Biochemist: The target is a cytosolic protein from a Candidatus Bathyarchaeota archaeon.

Target sequence: MFEEFSKEKLFDLLKAYARILQILDGFWFLTVEDKFGVDVATEIDRIAWENMASREAKILRETLGLKGENIETLTKTLENSPFMRIVKFEFEKKGENEAVLRIVECKPQMARVRSGRPVFPCKPVGLGYFKRFAETINPKIRVECLGCPPDPHPKEYWCAWRFRLEE

Starting minibinder: MEFLKTAKQARKAVAGFRFMVEVTEDLYRNGLIDEEDYEQARSAFEEALSEAKAALRELAKEEGVSAGN

Modelled complex:
Amino acid sequence: MFEEFSKEKLFDLLKAYARILQILDGFWFLTVEDKFGVDVATEIDRIAWENMASREAKILRETLGLKGENIETLTKTLENSPFMRIVKFEFEKKGENEAVLRIVECKPQMARVRSGRPVFPCKPVGLGYFKRFAETINPKIRVECLGCPPDPHPKEYWCAWRFRLEE
Amino acid sequence: MEFLKTAKQARKAVAGFRFMVEVTEDLYRNGLIDEEDYEQARSAFEEALSEAKAALRELAKEEGVSAGN
Repeated sequence: MFEEFSKEKLFDLLKAYARILQILDGFWFLTVEDKFGVDVATEIDRIAWENMASREAKILRETLGLKGENIETLTKTLENSPFMRIVKFEFEKKGENEAVLRIVECKPQMARVRSGRPVFPCKPVGLGYFKRFAETINPKIRVECLGCPPDPHPKEYWCAWRFRLEE
Repeated sequence: MEFLKTAKQARKAVAGFRFMVEVTEDLYRNGLIDEEDYEQARSAFEEALSEAKAALRELAKEEGVSAGN
């Protein structure tokens, strides 16, 4: 079936699957929030995404055939995660041992703001997710949040994350 | 857990983390995650559950109420 689709249609399907996954995650969050309150739901979400990050990194690394443990391997693996398929992002390489990820457009956050909802506080979830993802590639990679909601952000991006390989 | 300020909040946290331990076991039992992912997730939610139970005990004592079950 997939073999009959053009590359363009397959690309569209991958983006659709990533969007569907994010919608399901959103329904889970709201359901947990309704049952246990927002603070419990947020902590559950943080733990869930932290554990998902290690599994994603392993699955994507294997699928892509990547075997390195450097920053380039991290960025190639991470840019193929489902979340990165529904956002617009940029990686800035700062030598061979450092990169900065900037999320330029975040459709999930933009949709929330457009519908009159408060910005989702991504910072704790993002920190756990990106740190565990990076450590799965190489435990010596450190992650720093350079800004993330609920922090204010400039027009140029929603959040930014530094990945640095330590000796 | 810094957000646990009352015994009521702590009870909800205990219920929520216990539920997630059960969800994690179901994922493993149904073959949706492997043993390594199961142990990692179960450990994380059980640690959260343990922390919430400890907070509940302290907060219930401070408030003069039952910790419940």

Every structure here is a computed model of binder and target, and every outcome is a prediction rather than a measurement.

Are the binder substitutions F3W and E36Q favourable or unfavourable for predicted binding?

Structural biologist: Neither; together they look neutral, so the starting design remains the current lead. The binder's loop residue Phe3 gains a larger ring and its Glu36 in helix 2 loses its charge, but neither version docks reliably enough to assign contacts.

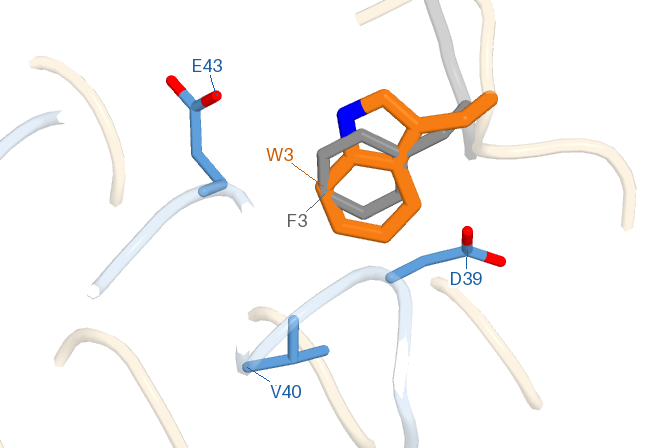
F3W near target Asp39, Val40 and Glu43, with the old side chain gray, the new one orange and target residues blue. Throughout, dashed lines are the polar contacts of just the one model drawn; the discussion ignores those that don't recur across predictions.

Biochemist: Do A41I and A48Q make a worse binder than the current lead?

Structural biologist: Yes, it is predicted to bind worse. Two small alanines in helix 2 become bulkier, although without a dependable pose I cannot say whether crowding is responsible.

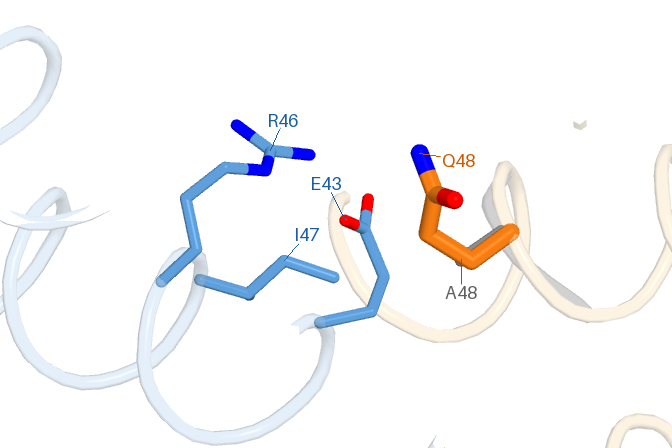
A48Q with target Glu43, Arg46 and Ile47.

Biochemist: Is the design with G16N, D34K and Q40L an improvement?

Structural biologist: No, a predicted step backward. Helix 1 gains an amide, a loop charge reverses, and helix 2 gains a hydrophobic side chain. The placement stays uncertain, so the cause does too.

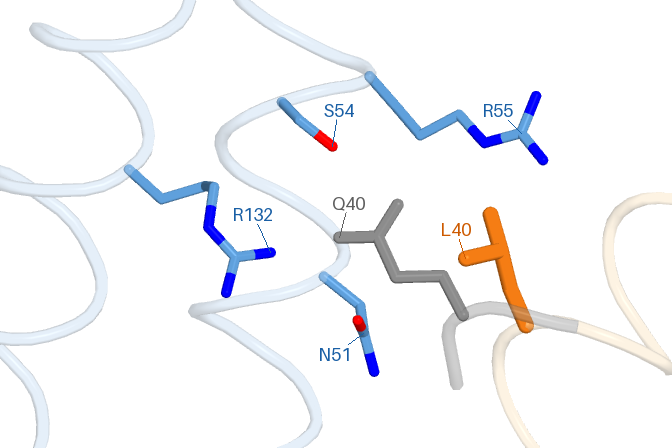
Q40L with target Asn51, Ser54, Arg55 and Arg132.

Biochemist: How would you classify binding after F19Y, A44I and F45H?

Structural biologist: Decreased, in the prediction. A binder phenylalanine in each helix becomes more polar and a helix 2 alanine grows, but there are no trustworthy contacts to separate their effects.

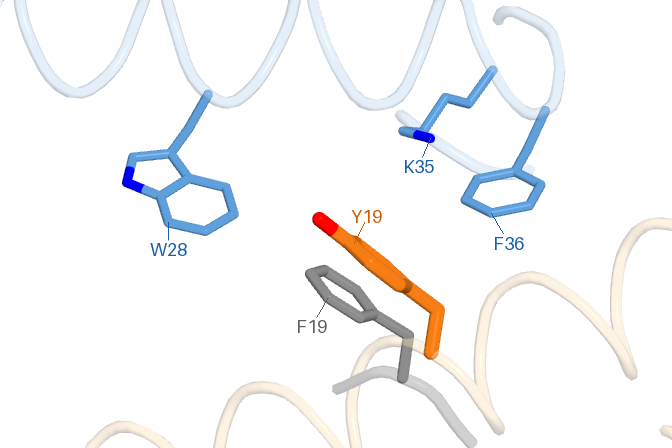
F19Y with target Trp28, Lys35 and Phe36.

Biochemist: Are K12R and Q40E favourable or unfavourable?

Structural biologist: Unfavourable, as modelled. Helix 1 keeps its positive charge while helix 2 gains a negative one. No clear binding arrangement emerges to explain the loss.

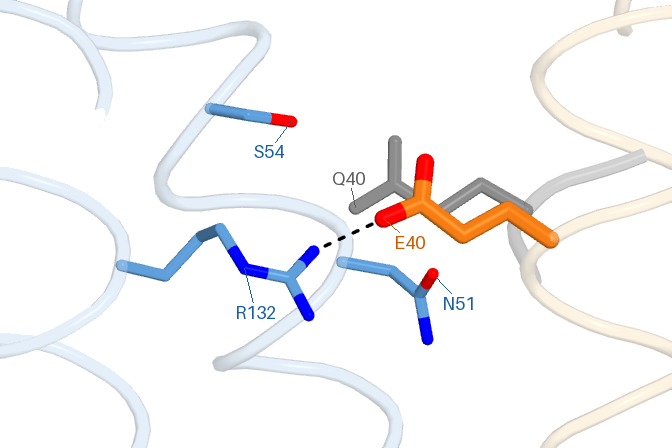
Q40E with target Asn51, Ser54 and Arg132.

Biochemist: Does pairing Q40E with F19L weaken binding?

Structural biologist: Yes, predicted binding is worse, again with no settled pose. The recurring glutamate is a suspect, but this design also removes an aromatic ring from helix 1.

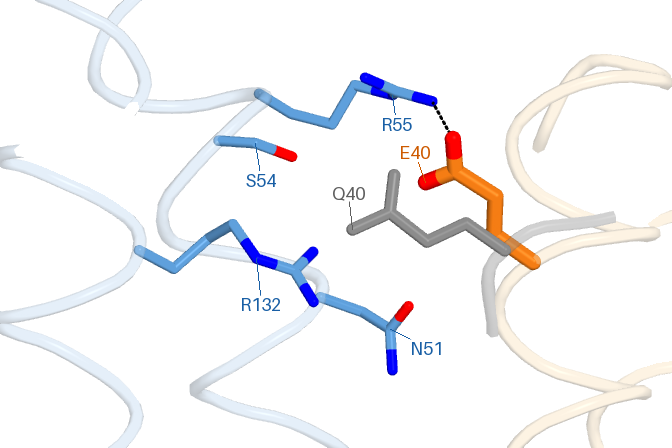
Q40E with target Asn51, Ser54, Arg55 and Arg132.

Biochemist: Would F3Y with Q40R improve on the current lead?

Structural biologist: No, the predictions are roughly equal. The loop stays aromatic and helix 2 gains a positive charge, with the docking still unresolved.

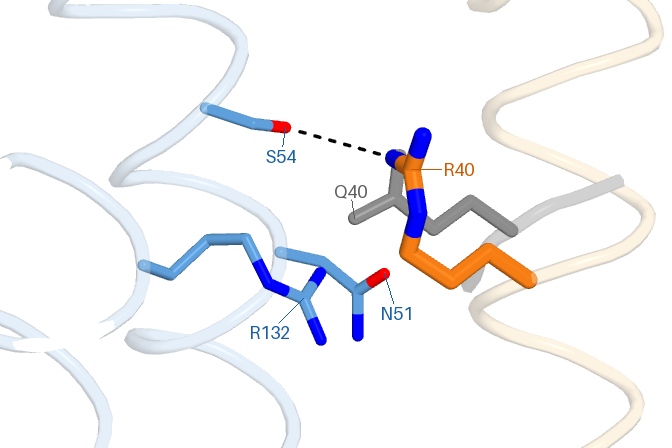
Q40R with target Asn51, Ser54 and Arg132.

Biochemist: Is binding increased, decreased or unchanged by F17N and F19G?

Structural biologist: Decreased, the models suggest. Helix 1 loses two large hydrophobic groups, and glycine tends to destabilize helices. Either could matter, though no reliable contacts support that inference.

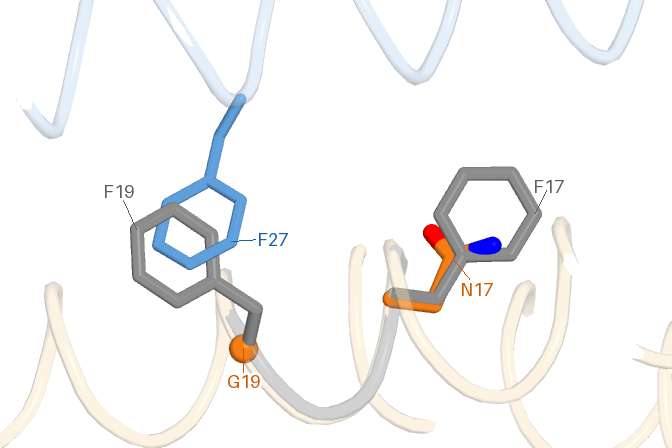
F17N and F19G with target Phe27, the old binder overlaid on the new pose.

Biochemist: Do A15V and A44F help or hurt?

Structural biologist: They hurt predicted binding. Each helix trades an alanine for a larger hydrophobic residue, but the placement is too doubtful to show why that costs anything.

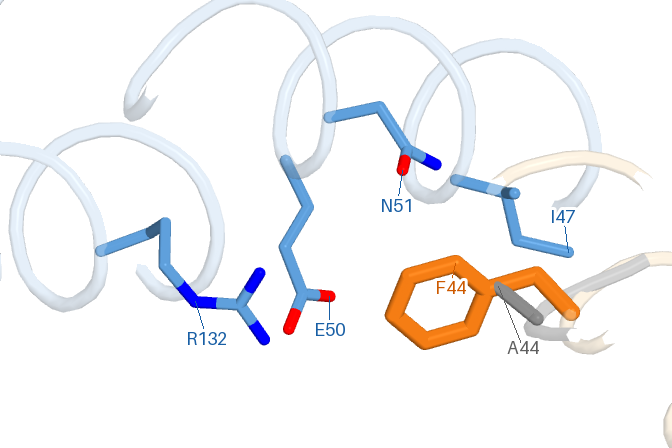
A44F with target Ile47, Glu50, Asn51 and Arg132.

Biochemist: Is the binder worse with A13G, F17L and D37Q?

Structural biologist: Yes, it is expected to bind worse. Helix 1 gains a flexible glycine and loses a ring, while helix 2 loses a negative charge. Without a firm pose, I cannot single one out.

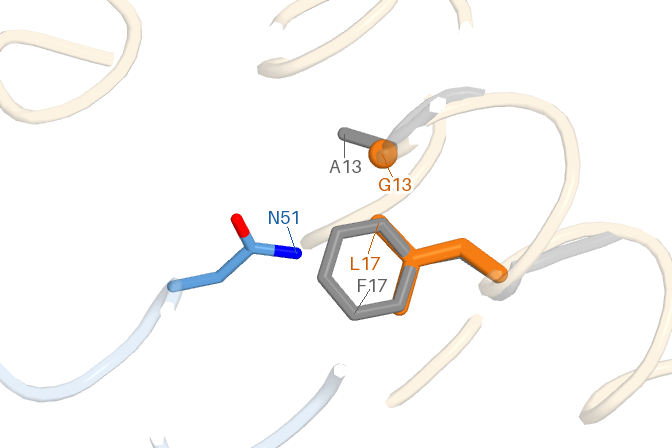
F17L and A13G with target Asn51, the old binder overlaid on the new pose.

Biochemist: Do F3K and A41N improve on the current lead?

Structural biologist: No, a step backward in the models. A loop ring becomes a charged chain and a helix 2 alanine turns polar. Losing hydrophobic surface may matter, but the contacts remain uncertain.

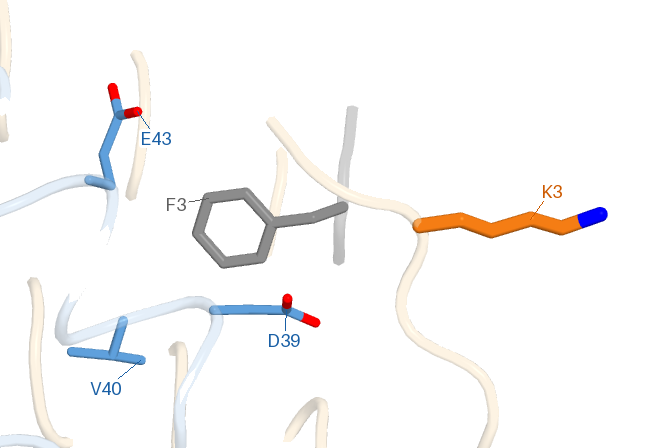
F3K with target Asp39, Val40 and Glu43.

Biochemist: How would you classify binding after L4I and D26N?

Structural biologist: Increased, in the prediction, so this design becomes the current lead. The binder now has a definable pose, yet neither its loop Ile4 nor its helix 1 Asn26 consistently touches the target. Their contacts do not explain the gain; an indirect effect on the binder's shape or charge is possible.

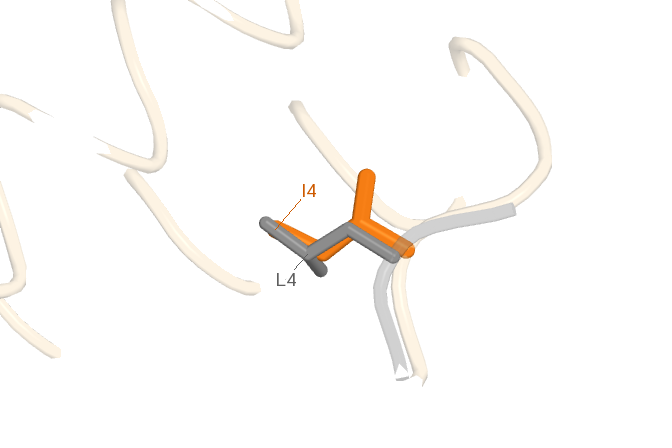
L4I, with no target residue close enough to be drawn.

Biochemist: Are F3Y and F45I favourable or unfavourable?

Structural biologist: Strongly unfavourable for predicted binding. In the current lead, the binder's loop Phe3 rests against target Asp39 and Val40, and its helix 2 Phe45 against target Ile44 and Ile47. After the substitutions, the pose becomes unreliable. F3Y appears earlier in a neutral pair, which points tentatively to the loss of the Phe45 ring, though that comparison involves a poorly placed binder.

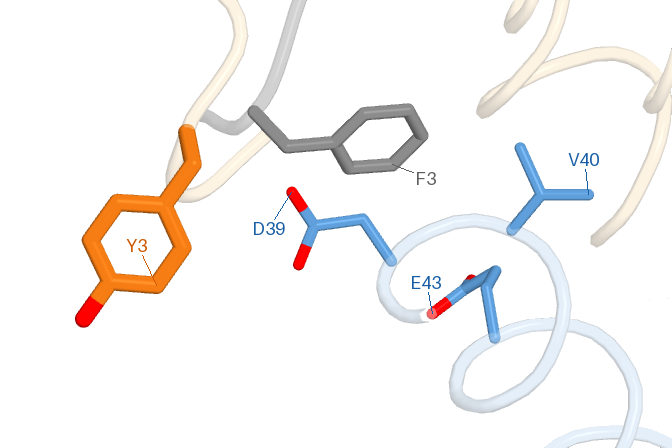
F3Y with target Asp39, Val40 and Glu43.

Biochemist: Do K12R and M20H make a worse binder?

Structural biologist: Yes, it is predicted to bind far worse. On helix 1 of the current lead, Lys12 only grazes target Phe36 and Val40, while Met20 lies against target Ile44. The new design has no dependable placement. A rigid, polar histidine may suit that isoleucine poorly, although arginine could contribute too.

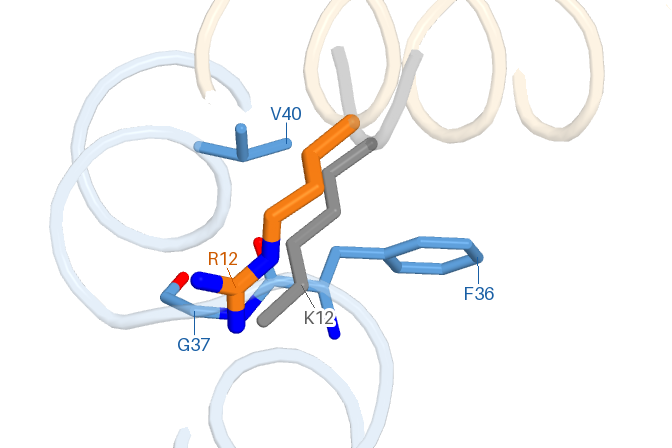
K12R with target Phe36, Gly37 and Val40.

Biochemist: Is I33L with A44S an improvement?

Structural biologist: Yes, a predicted improvement, and it becomes the current lead. The binder's loop Ile33 has no lasting contact, whereas Leu33 leans on target Arg55. In helix 2, Ala44 merely brushes target Ile47 and Asn51, but Ser44 hydrogen-bonds to Asn51, a small hydroxyl meeting an amide. Binder Phe45 also reaches target Ala48, while binder Gln40 loses its hydrogen bond to target Ser54. Either substitution could account for the gain.

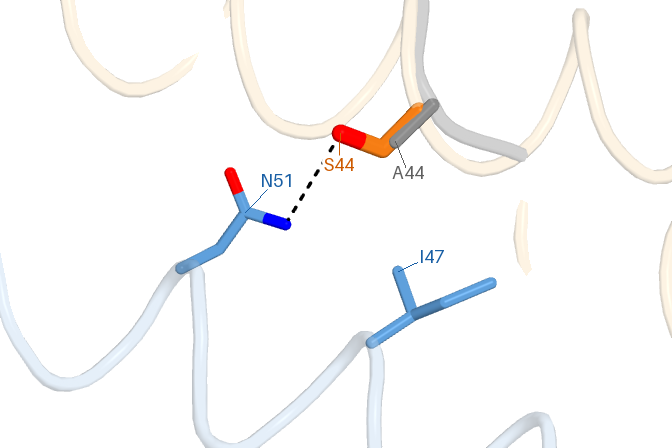
A44S with target Ile47 and Asn51.

Biochemist: Is binding increased, decreased or unchanged by A15Q and M20N?

Structural biologist: Greatly decreased, as modelled. The binder's helix 1 residues Ala15 and Met20 sit against target Phe36 and Ile44 respectively. With amides at both positions, it no longer docks convincingly, plausibly because this surface prefers nonpolar partners.

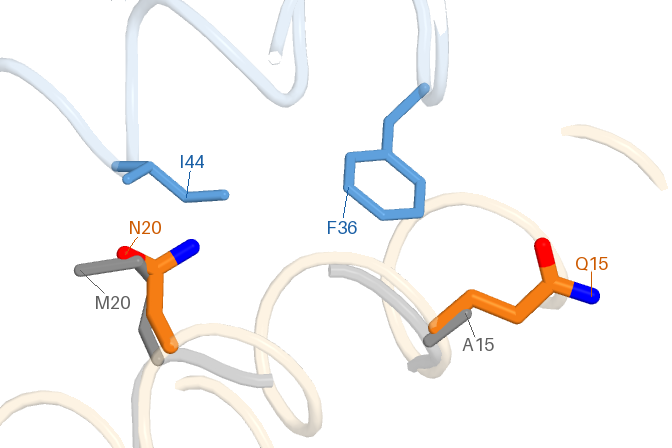
A15Q and M20N with target Phe36 and Ile44.

Biochemist: Do Q40M, E47D and G68E help or hurt?

Structural biologist: Neither; predicted binding is about the same, so the current lead stays. In helix 2, binder Gln40 lightly touches target Asn51 and Arg132, whereas Met40 settles against Arg132. Binder positions 47, in the same helix, and 68, in the terminal loop, make no consistent contact before or after. Binder Phe45 loses its contact with target Ala48, perhaps offsetting any benefit.

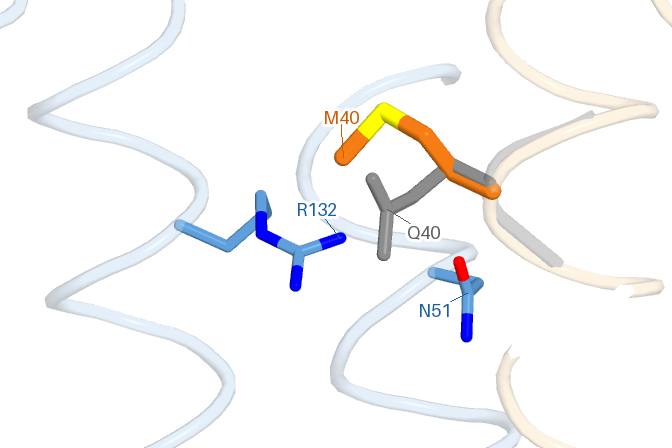
Q40M with target Asn51 and Arg132.

Biochemist: Is the binder worse with L27N, Q40M and G68E?

Structural biologist: No, it is predicted to bind far better and becomes the current lead. Binder Met40 now lies against target Asn51 and Ser54, replacing glutamine's glancing contacts, and binder Met1 reaches target Glu43. Meanwhile, binder Asp37 loses its salt bridge to target Lys58, and binder Ala41 loses its packing and backbone hydrogen bond with Asn51.

Neither position 27 in helix 1 nor position 68 steadily touches the target, before or after. Still, this design differs from the previous one only in having Asn27 and keeping Glu47, so one or both may indirectly change how the binder sits.

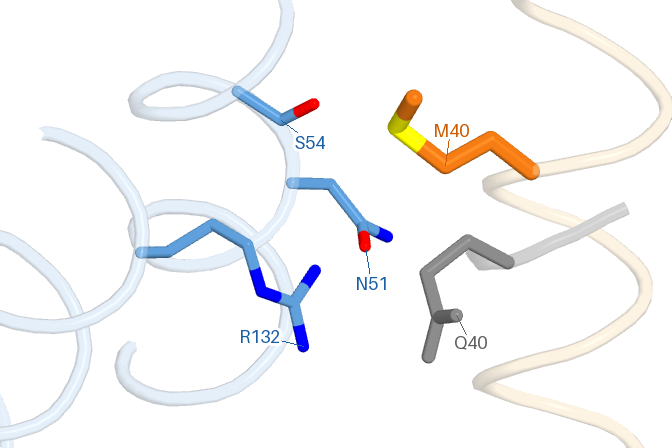
Q40M with target Asn51, Ser54 and Arg132.

Biochemist: Would E36W with F45H improve on the current lead?

Structural biologist: No, a predicted step backward. In helix 2, binder Glu36 forms a salt bridge with target Lys58, which Trp36 trades for contact with target Arg55. Binder Phe45 covers target Ile44 and Ile47, but the more polar His45 keeps only Ile47. Losing either the charge pair or the hydrophobic coverage could explain the decline.

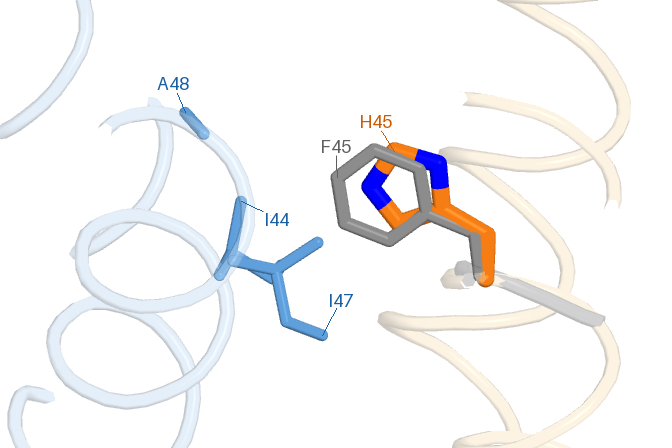
F45H with target Ile44, Ile47 and Ala48.

Biochemist: Which design is best overall?

Structural biologist: The one carrying L4I, D26N, L27N, I33L, Q40M, A44S and G68E. It is predicted to bind far better than the start, with a confidently modelled interface.

Final minibinder: MEFIKTAKQARKAVAGFRFMVEVTENNYRNGLLDEEDYEMARSSFEEALSEAKAALRELAKEEGVSAEN

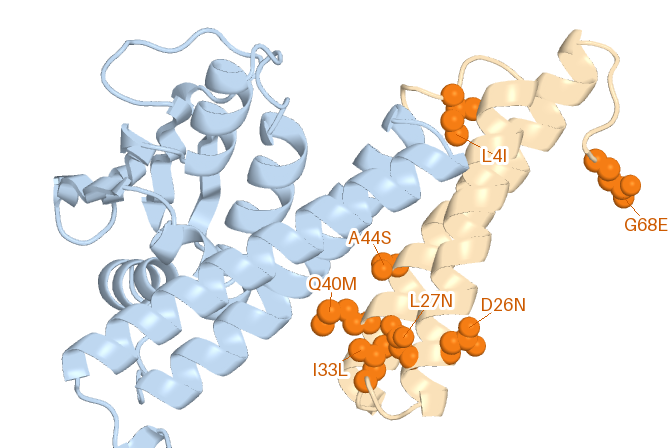
The final complex, with the target pale blue, the binder pale orange and side chains that differ from the start as orange spheres.

Biochemist: What does this target want from a binder?

Structural biologist: The predictions favour nonpolar side chains over the target's hydrophobic helical surface. Binder Ala15 and Phe19 meet target Phe36; binder Phe17, Met20 and Phe45 gather on target Ile44, with Phe45 also covering Ile47. The binder's Phe3 lies across target Asp39, Val40 and Glu43, and its Met1 and Phe17 also touch Glu43.

Farther along, the models favour a small hydrogen-bonding residue, binder Ser44, facing target Asn51, and a flexible Met40 against target Asn51 and Ser54, though methionine's value depends on the surrounding sequence. Acidic residues complete the interface: binder Asp34 and Asp37 pair with target Arg55, and binder Glu36 with target Lys58.

The predictions argue against polar replacements at binder positions 15 and 20, giving up phenylalanine at 17, 19 or 45, adding bulk at 41 or 44, and removing the acids from those salt bridges. Every substitution comes with at least one other, so each of these preferences remains an inference.